# Side-chain changes in a minibinder against lactoylglutathione lyase

The target is lactoylglutathione lyase (glyoxalase I), an enzyme of methylglyoxal detoxification, here from a bilaterian animal. Its site comprises a hydrophobic strand surface, an adjoining loop and a lysine-bearing helix.

Target sequence: MSLSAEEVSAACAEPDPSTADFIMQQTMYRIKDPKASLNFYTRVLGMRLLKKFDFPEAKFSLYFMGYEAKEDIPTDEKERTKWCFSRRATIELTHNWGTESDPDFKGYHNGNSDPRGFGHIGLAVPDVEAACERFEKLGVKFVKKPNEGRMKGLAFVQDPDGYWIEILNGGNLTAM

Starting binder, 63 residues: GKSNFDEEDKRFIFFFALDIVLQYFGEDAISDKELEELVEYYAERSKTIEEVIDGILKEVRER

Computed backbone of the complex, before any changes:
Amino acid sequence: MSLSAEEVSAACAEPDPSTADFIMQQTMYRIKDPKASLNFYTRVLGMRLLKKFDFPEAKFSLYFMGYEAKEDIPTDEKERTKWCFSRRATIELTHNWGTESDPDFKGYHNGNSDPRGFGHIGLAVPDVEAACERFEKLGVKFVKKPNEGRMKGLAFVQDPDGYWIEILNGGNLTAM
Amino acid sequence: GKSNFDEEDKRFIFFFALDIVLQYFGEDAISDKELEELVEYYAERSKTIEEVIDGILKEVRER
């Protein structure tokens, strides 16, 4: 059953003042092969590596990716770590060592088949068709090209682990 | 001084380490008191936040 506007309004609360400085800091993805993911997130999507962590005792690494200017990345390692955790909208790529070379590892589930779960992230871009034309030339896998089917002017691509990324521009969506 | 880490740094390290411990070793792997003690110990003996945390992870793993 669809909620009425009144039901929606009643379900929402005013934010408590204690949450005024909260940020959406990260979305974590498990990745099979960090070389492939780093190439995709930097070369294809234009993000930067904000900070890498290695934890040999637990045999994993973290790669924080985001849209930050190179000039803003601190050179001091302690400051860089603290700075990284105060950035908005980062992607935390988690690599459990060995997944990249294990022939029995079948990869991670992306949530877009049964059982359904987390769907995708979205990247707003100035020009969806131009971005996607470039992505095609780079060999990016598409779930949906921008001029296919319904929802014209928006696309879904996949990263190296098959996680979905929506490519959108808010103005295009209002056209239909 | 003795440590590269002030109290604010140690609090940050505590929660970062706790997050990793919960993910990789489970809820009951370490008490808050023990974790706080390990943060103090490794902060005096480490140069980076990562080194403090990895020292803690070694202790938790070896239990």

In the starting complex, binder helix 1 lays F12, F16, I20 and Y24 across a surface that includes target F53, F55, F60 and F85. Binder helix 3 runs past target F55 to the loop containing target E57.

All structures and outcomes described here come from a predictive model rather than from measurement, and real binding may differ. Each mutant is made from the current lead and compared with it, and every change is in the binder.

## The aromatic surface and its adjoining loop

The F16I/R61K mutant is inferior by the score to the starting design. F16, in helix 1, rests against target F53, F55, L62 and F85, while R61, in helix 3, engages both the carboxylate and the backbone of target E57. Isoleucine offers less surface than phenylalanine, and lysine has fewer ways to hydrogen bond than arginine. Either could matter, but the mutant cannot be placed reliably on the target.

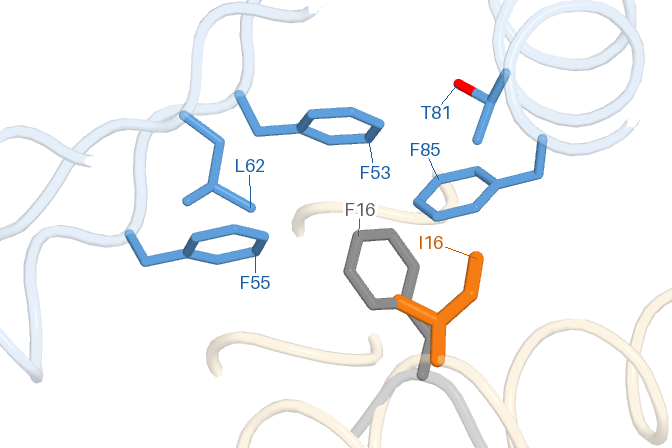
The F16I change near target F53, F55, L62 and F85, with the old side chain in gray, the new one in orange and target residues in blue. Each close-up shows one of several predicted models, with close polar atoms joined by dashes; the text goes by what most predictions agree on, which may be fewer bonds.

Combining F12T with I53F is predicted to be strongly deleterious. In the current lead, F12 covers target T81 and F85, and I53 of helix 3 meets target F55. The mutant's binding mode is uncertain, so lost coverage at position 12 and crowding at position 53 are only possible explanations.

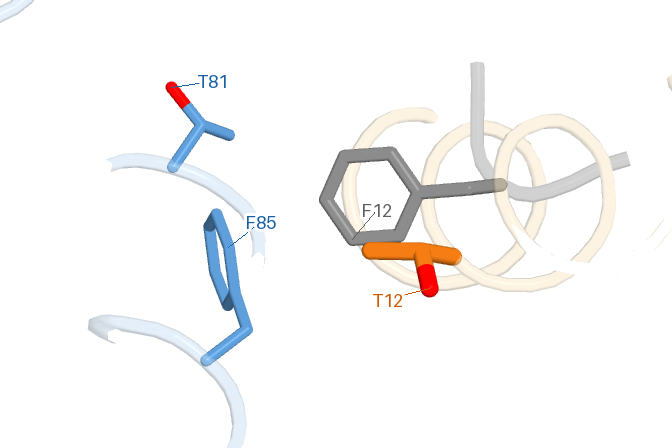
The F12T change beside target T81 and F85.

The pair F25E and K58V is computed to be unfavorable. F25 of helix 1 only grazes target A58, whereas K58 of helix 3 lies against target E57. No dependable complex emerges, but adding an acid and removing a base may both be poorly suited to this acidic loop.

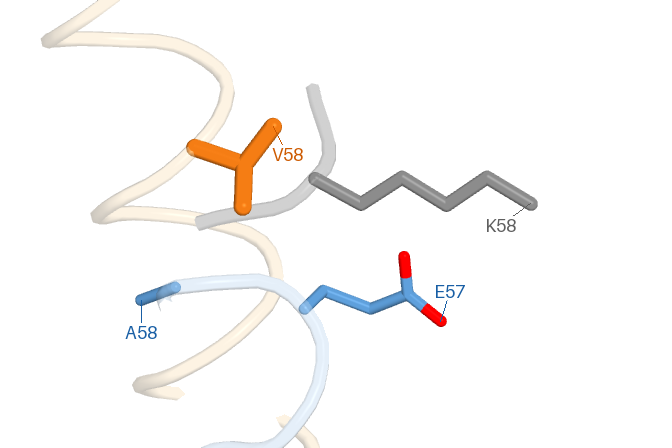
The K58V change beside target E57 and A58.

The Y24R/D54N mutant is superior by the score and becomes the current lead. Arginine preserves the tyrosine's contact with target F60 and its hydrogen bond to target N96. In helix 3, binder D54 holds a negative charge close to target E57; the neutral asparagine instead lies against target F55 and P56 and hydrogen bonds to the backbone of target D54. Binder E50 also gains a bond to that backbone, despite the like charges, and binder F12 reaches target K82. Relief of repulsion at the loop is a plausible cause, although neither change is tested alone.

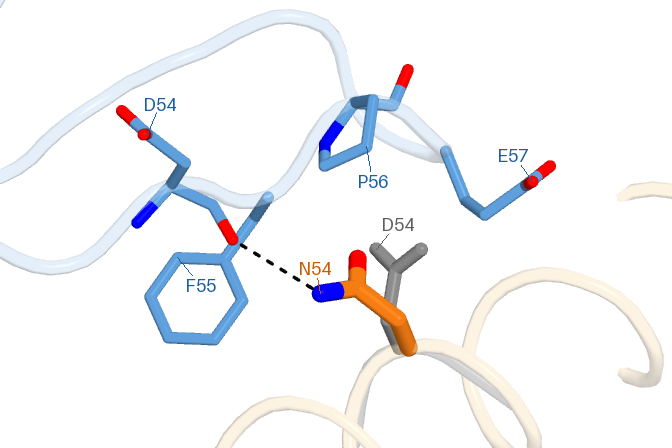
The binder's D54N change beside target D54, F55, P56 and E57.

Introducing I20V and L57V is predicted to be deleterious. I20 and L57 approach target F55 from helices 1 and 3, respectively, and neither valine reaches it. V20 retains only target F60, while V57 contacts target E57 and A58, suggesting that the shorter side chains leave the central ring less well buried.

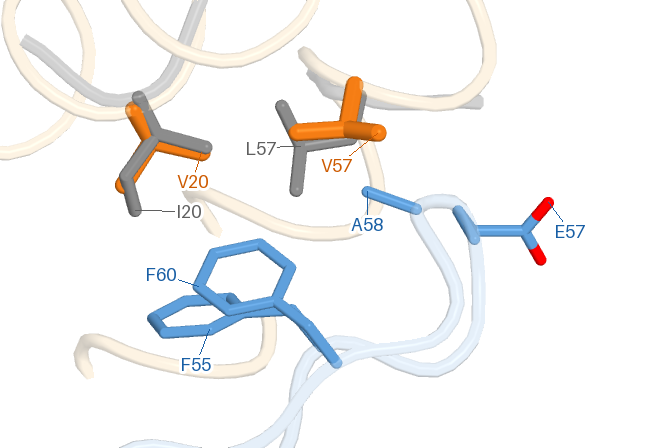
The L57V and I20V changes near target F55, E57, A58 and F60.

## The target helix and neighboring strands

The N4R/D9Q mutant is far inferior by the score. Position 4, in the binder's opening loop, bonds to target K78 through its backbone, and arginine leaves this intact. D9 of helix 1 forms salt bridges with target K78 and K82, whereas glutamine merely brushes the former; binder F12 also loses contact with target K82. The missing charge pairs are the likelier cause, though a new positive charge near these lysines could contribute.

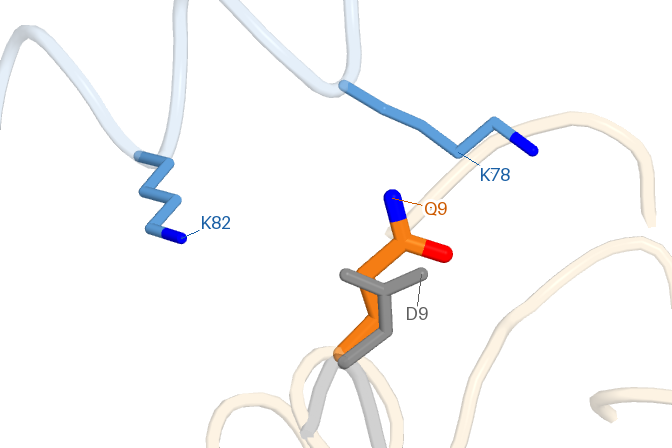
The D9Q change beside target K78 and K82.

Together, F12P and F16Y are computed to be highly unfavorable. In the current lead, F12 contacts target T81, K82 and F85, and F16 contacts target F53, F55 and F85. Proline tends to disrupt helices, and tyrosine would bring a hydroxyl into largely nonpolar surroundings. Both explanations rest on general chemistry, since the mutant's position on the target is unresolved.

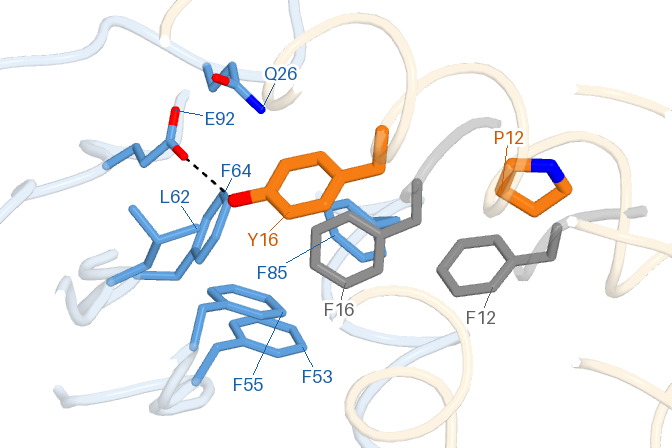
The F16Y and F12P changes near target F53, F55, L62 and F85.

The D19R/E27K mutant is predicted to be beneficial, and both changes are carried forward. D19, in helix 1, has no persistent partner, but the longer, positive arginine forms a salt bridge with target E92 and a hydrogen bond with target Q26, both on strands. Binder F16 also gains contact with target T81, and binder N54 bonds to the backbone of target E57. Loop position 27 makes no lasting contact in either form, so R19 offers the more direct explanation, although the overall shift in charge may help.

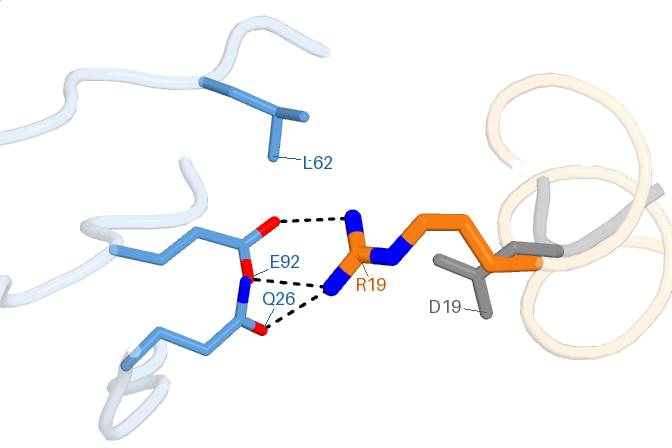
The D19R change near target Q26, L62 and E92.

## The polar rim of the aromatic surface

Pairing R24F with E50V is computed to be unfavorable. R24 of the current lead hydrogen bonds to target N96 and the backbone of target A58, whereas phenylalanine keeps only the packing against target F60. In helix 3, V50 touches target F53 and F55 but gives up the glutamate's salt bridge to target K51 and its bond to the backbone of target D54. Binder N54 also loses its bond to target E57. Nonpolar contact apparently does not compensate for these polar interactions.

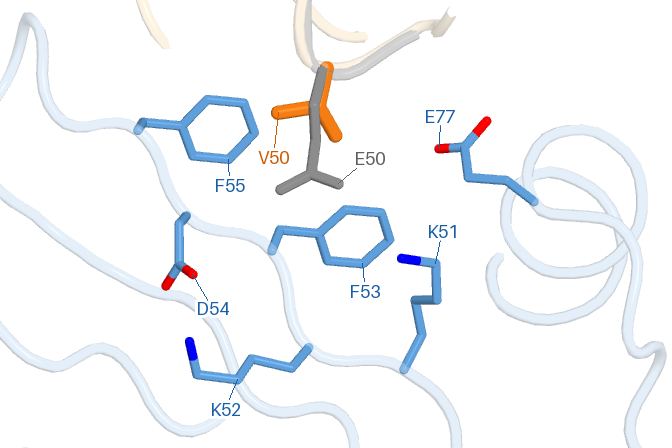
The E50V change near target K51, F53, D54 and F55.

With D9Y as its partner, R24F is predicted to be strongly deleterious. F24 rests on target A58 and F60, again without hydrogen bonds. Y9 lies against target K78 and bonds to its backbone, but the aspartate's salt bridges disappear, and binder F12, F16 and I49 each lose some contact with the target helix. A new bridge from binder E8 to target K82 does not rescue the mutant. As with D9Q, the result suggests that the charge at position 9 matters.

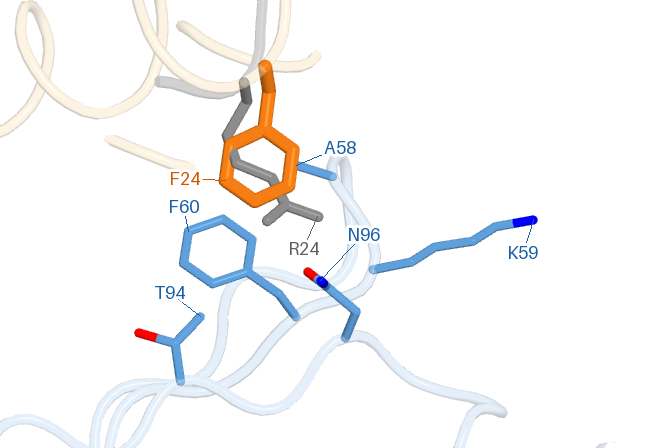
The R24F change near target A58, F60 and N96.

The R24Y/N54D mutant, which restores two starting residues, is far inferior by the score. Tyrosine keeps the contacts with target F60 and N96 but lacks the bond to the backbone of target A58. Aspartate returns a negative charge to the vicinity of target E57 and loses the bond to the backbone of target D54. This supports the value of binder R24 and N54 as a pair without separating their contributions.

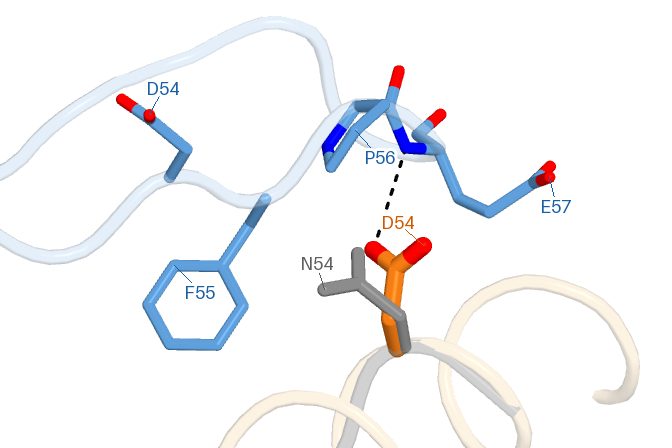
The binder's N54D change beside target D54, F55, P56 and E57.

Making R24K alongside L57V is computed to be unfavorable. Lysine retains the positive charge and the contacts with target F60 and N96, but not the hydrogen bond to target A58, perhaps because it lacks arginine's branched array of donors. V57 again exchanges target F55 for target E57 and A58, so either change may be responsible.

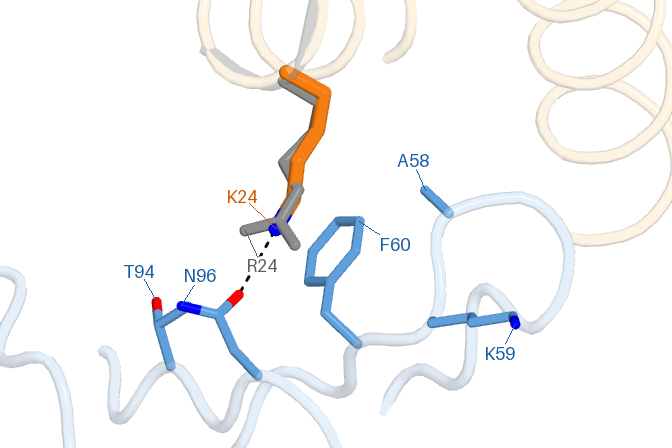
The R24K change near target A58, F60 and N96.

The R24K/F25Y mutant is inferior by the score. K24 touches target A58 without bonding to its backbone, and Y25, like the phenylalanine it replaces, only skims the target loop. Because little differs at position 25, the lost arginine hydrogen bond is the more evident candidate.

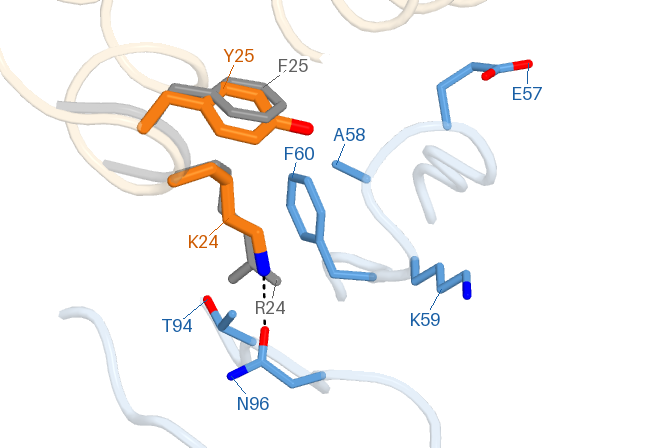
The R24K and F25Y changes near target E57, A58, F60 and N96.

## The binder helices, in and around the interface

The combination of L18K and E59V is predicted to be beneficial, and this mutant becomes the current lead. Neither position 18 in helix 1 nor position 59 in helix 3 consistently touches the target, before or after, so contacts do not explain the gain. An indirect effect of the more positive net charge is possible.

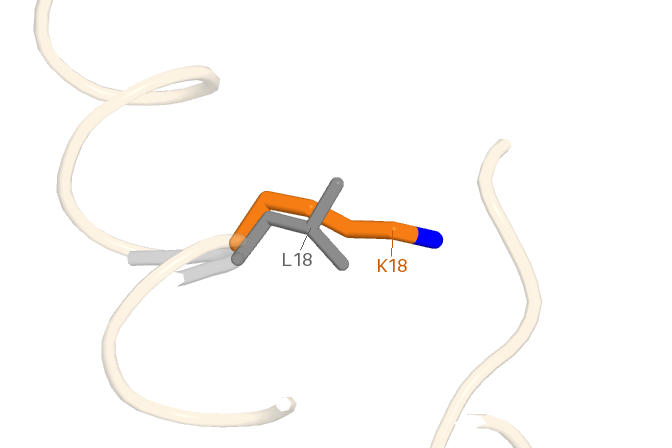
The L18K change, with no target residue near enough to be shown.

The R19G/I20E mutant is computed to be unfavorable. Glycine removes the arginine's interactions with target Q26, E92 and F85 and may also loosen helix 1. E20 still touches target F60, but it loses target F55 and brings a like charge close to target E92. Binder F16 also loses contact with target F55 and T81, consistent with a disturbed hydrophobic center.

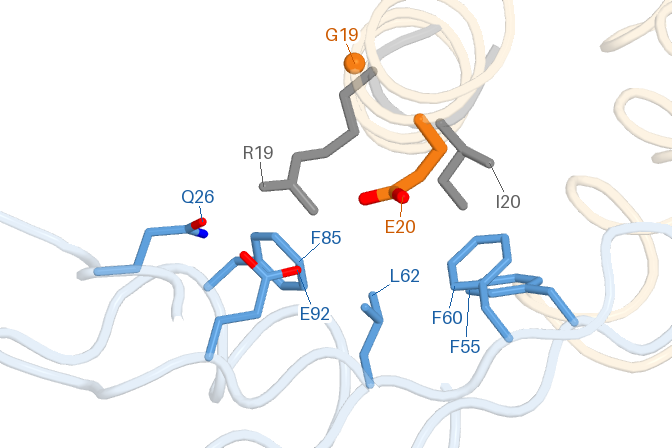
The I20E and R19G changes near target Q26, F55, F60, F85 and E92.

A mutant carrying F12W and R19S is inferior by the score. Tryptophan still covers target T81 and F85 but no longer meets target K82, and binder F16 loses target T81. Serine makes none of the arginine's contacts, probably because it is too short. That loss could account for the outcome, leaving the tolerance for tryptophan uncertain.

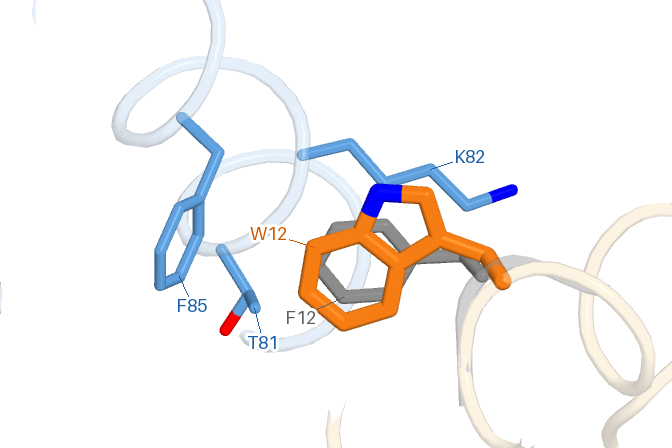
The F12W change beside target T81, K82 and F85.

The charge-preserving changes D9E and R24K are predicted to be deleterious. E9 maintains the salt bridges to target K78 and K82, while K24 again lacks the bond to target A58. Binder F12, F16 and R19 lose contact with target K82, T81 and F85, respectively. The longer acid may shift helix 1, but the other R24K mutants also fall behind, so a cost specific to D9E is not established.

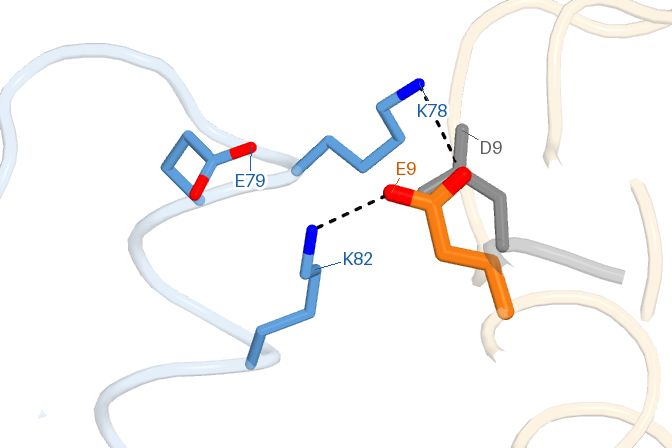
The D9E change beside target K78, E79 and K82.

In helix 3, I53K with R61M is computed to be highly unfavorable. Lysine would put a charge where I53 meets target F55, and methionine cannot reproduce the salt bridge and hydrogen bond between R61 and target E57. These remain inferences, as the prediction does not settle on a trustworthy arrangement.

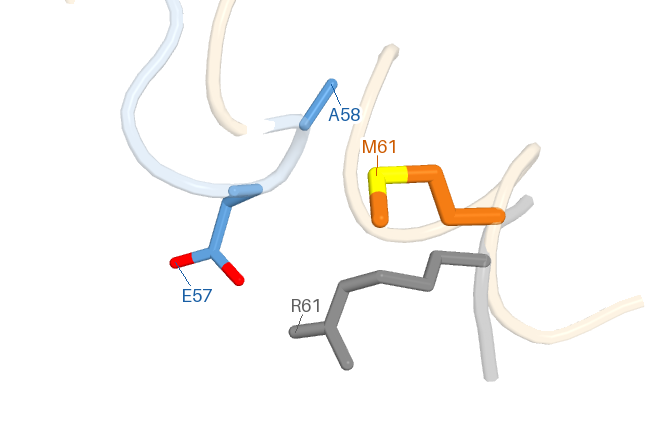
The R61M change beside target E57 and A58.

## The interface as a whole

The best design carries L18K, D19R, Y24R, E27K, D54N and E59V. It is far superior by the score to the starting design, and its interface is predicted with confidence.

Final sequence: GKSNFDEEDKRFIFFFAKRIVLQRFGKDAISDKELEELVEYYAERSKTIEEVINGILKVVRER

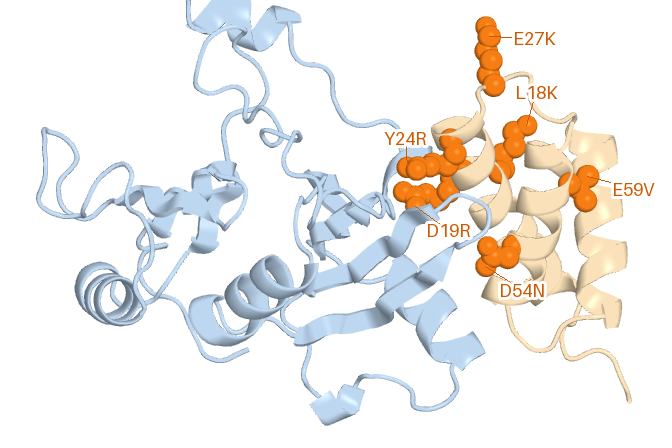
The whole final complex, with the target in pale blue, the binder in pale orange and the side chains that differ from the start as orange spheres.

The predictions favor a hydrophobic center, with phenylalanines at binder positions 12 and 16 against target F85 and its neighbors, and binder I20, I53 and L57 surrounding target F55. Around it, they favor polar side chains matched to the local surface: binder D9 for target K78 and K82, R19 for target Q26 and E92, R24 for target A58 and N96, and E50 for target K51. Beside target E57, the preferred binder arrangement is a neutral N54 with basic K58 and R61.

Because the changes come in pairs, these assignments to single positions are inferred. Taken together, the predictions argue against shortening the central hydrophobic side chains or making them polar, putting proline or glycine in helix 1, removing the acid at position 9, replacing the interface arginines, and placing acids near target E57 or E92.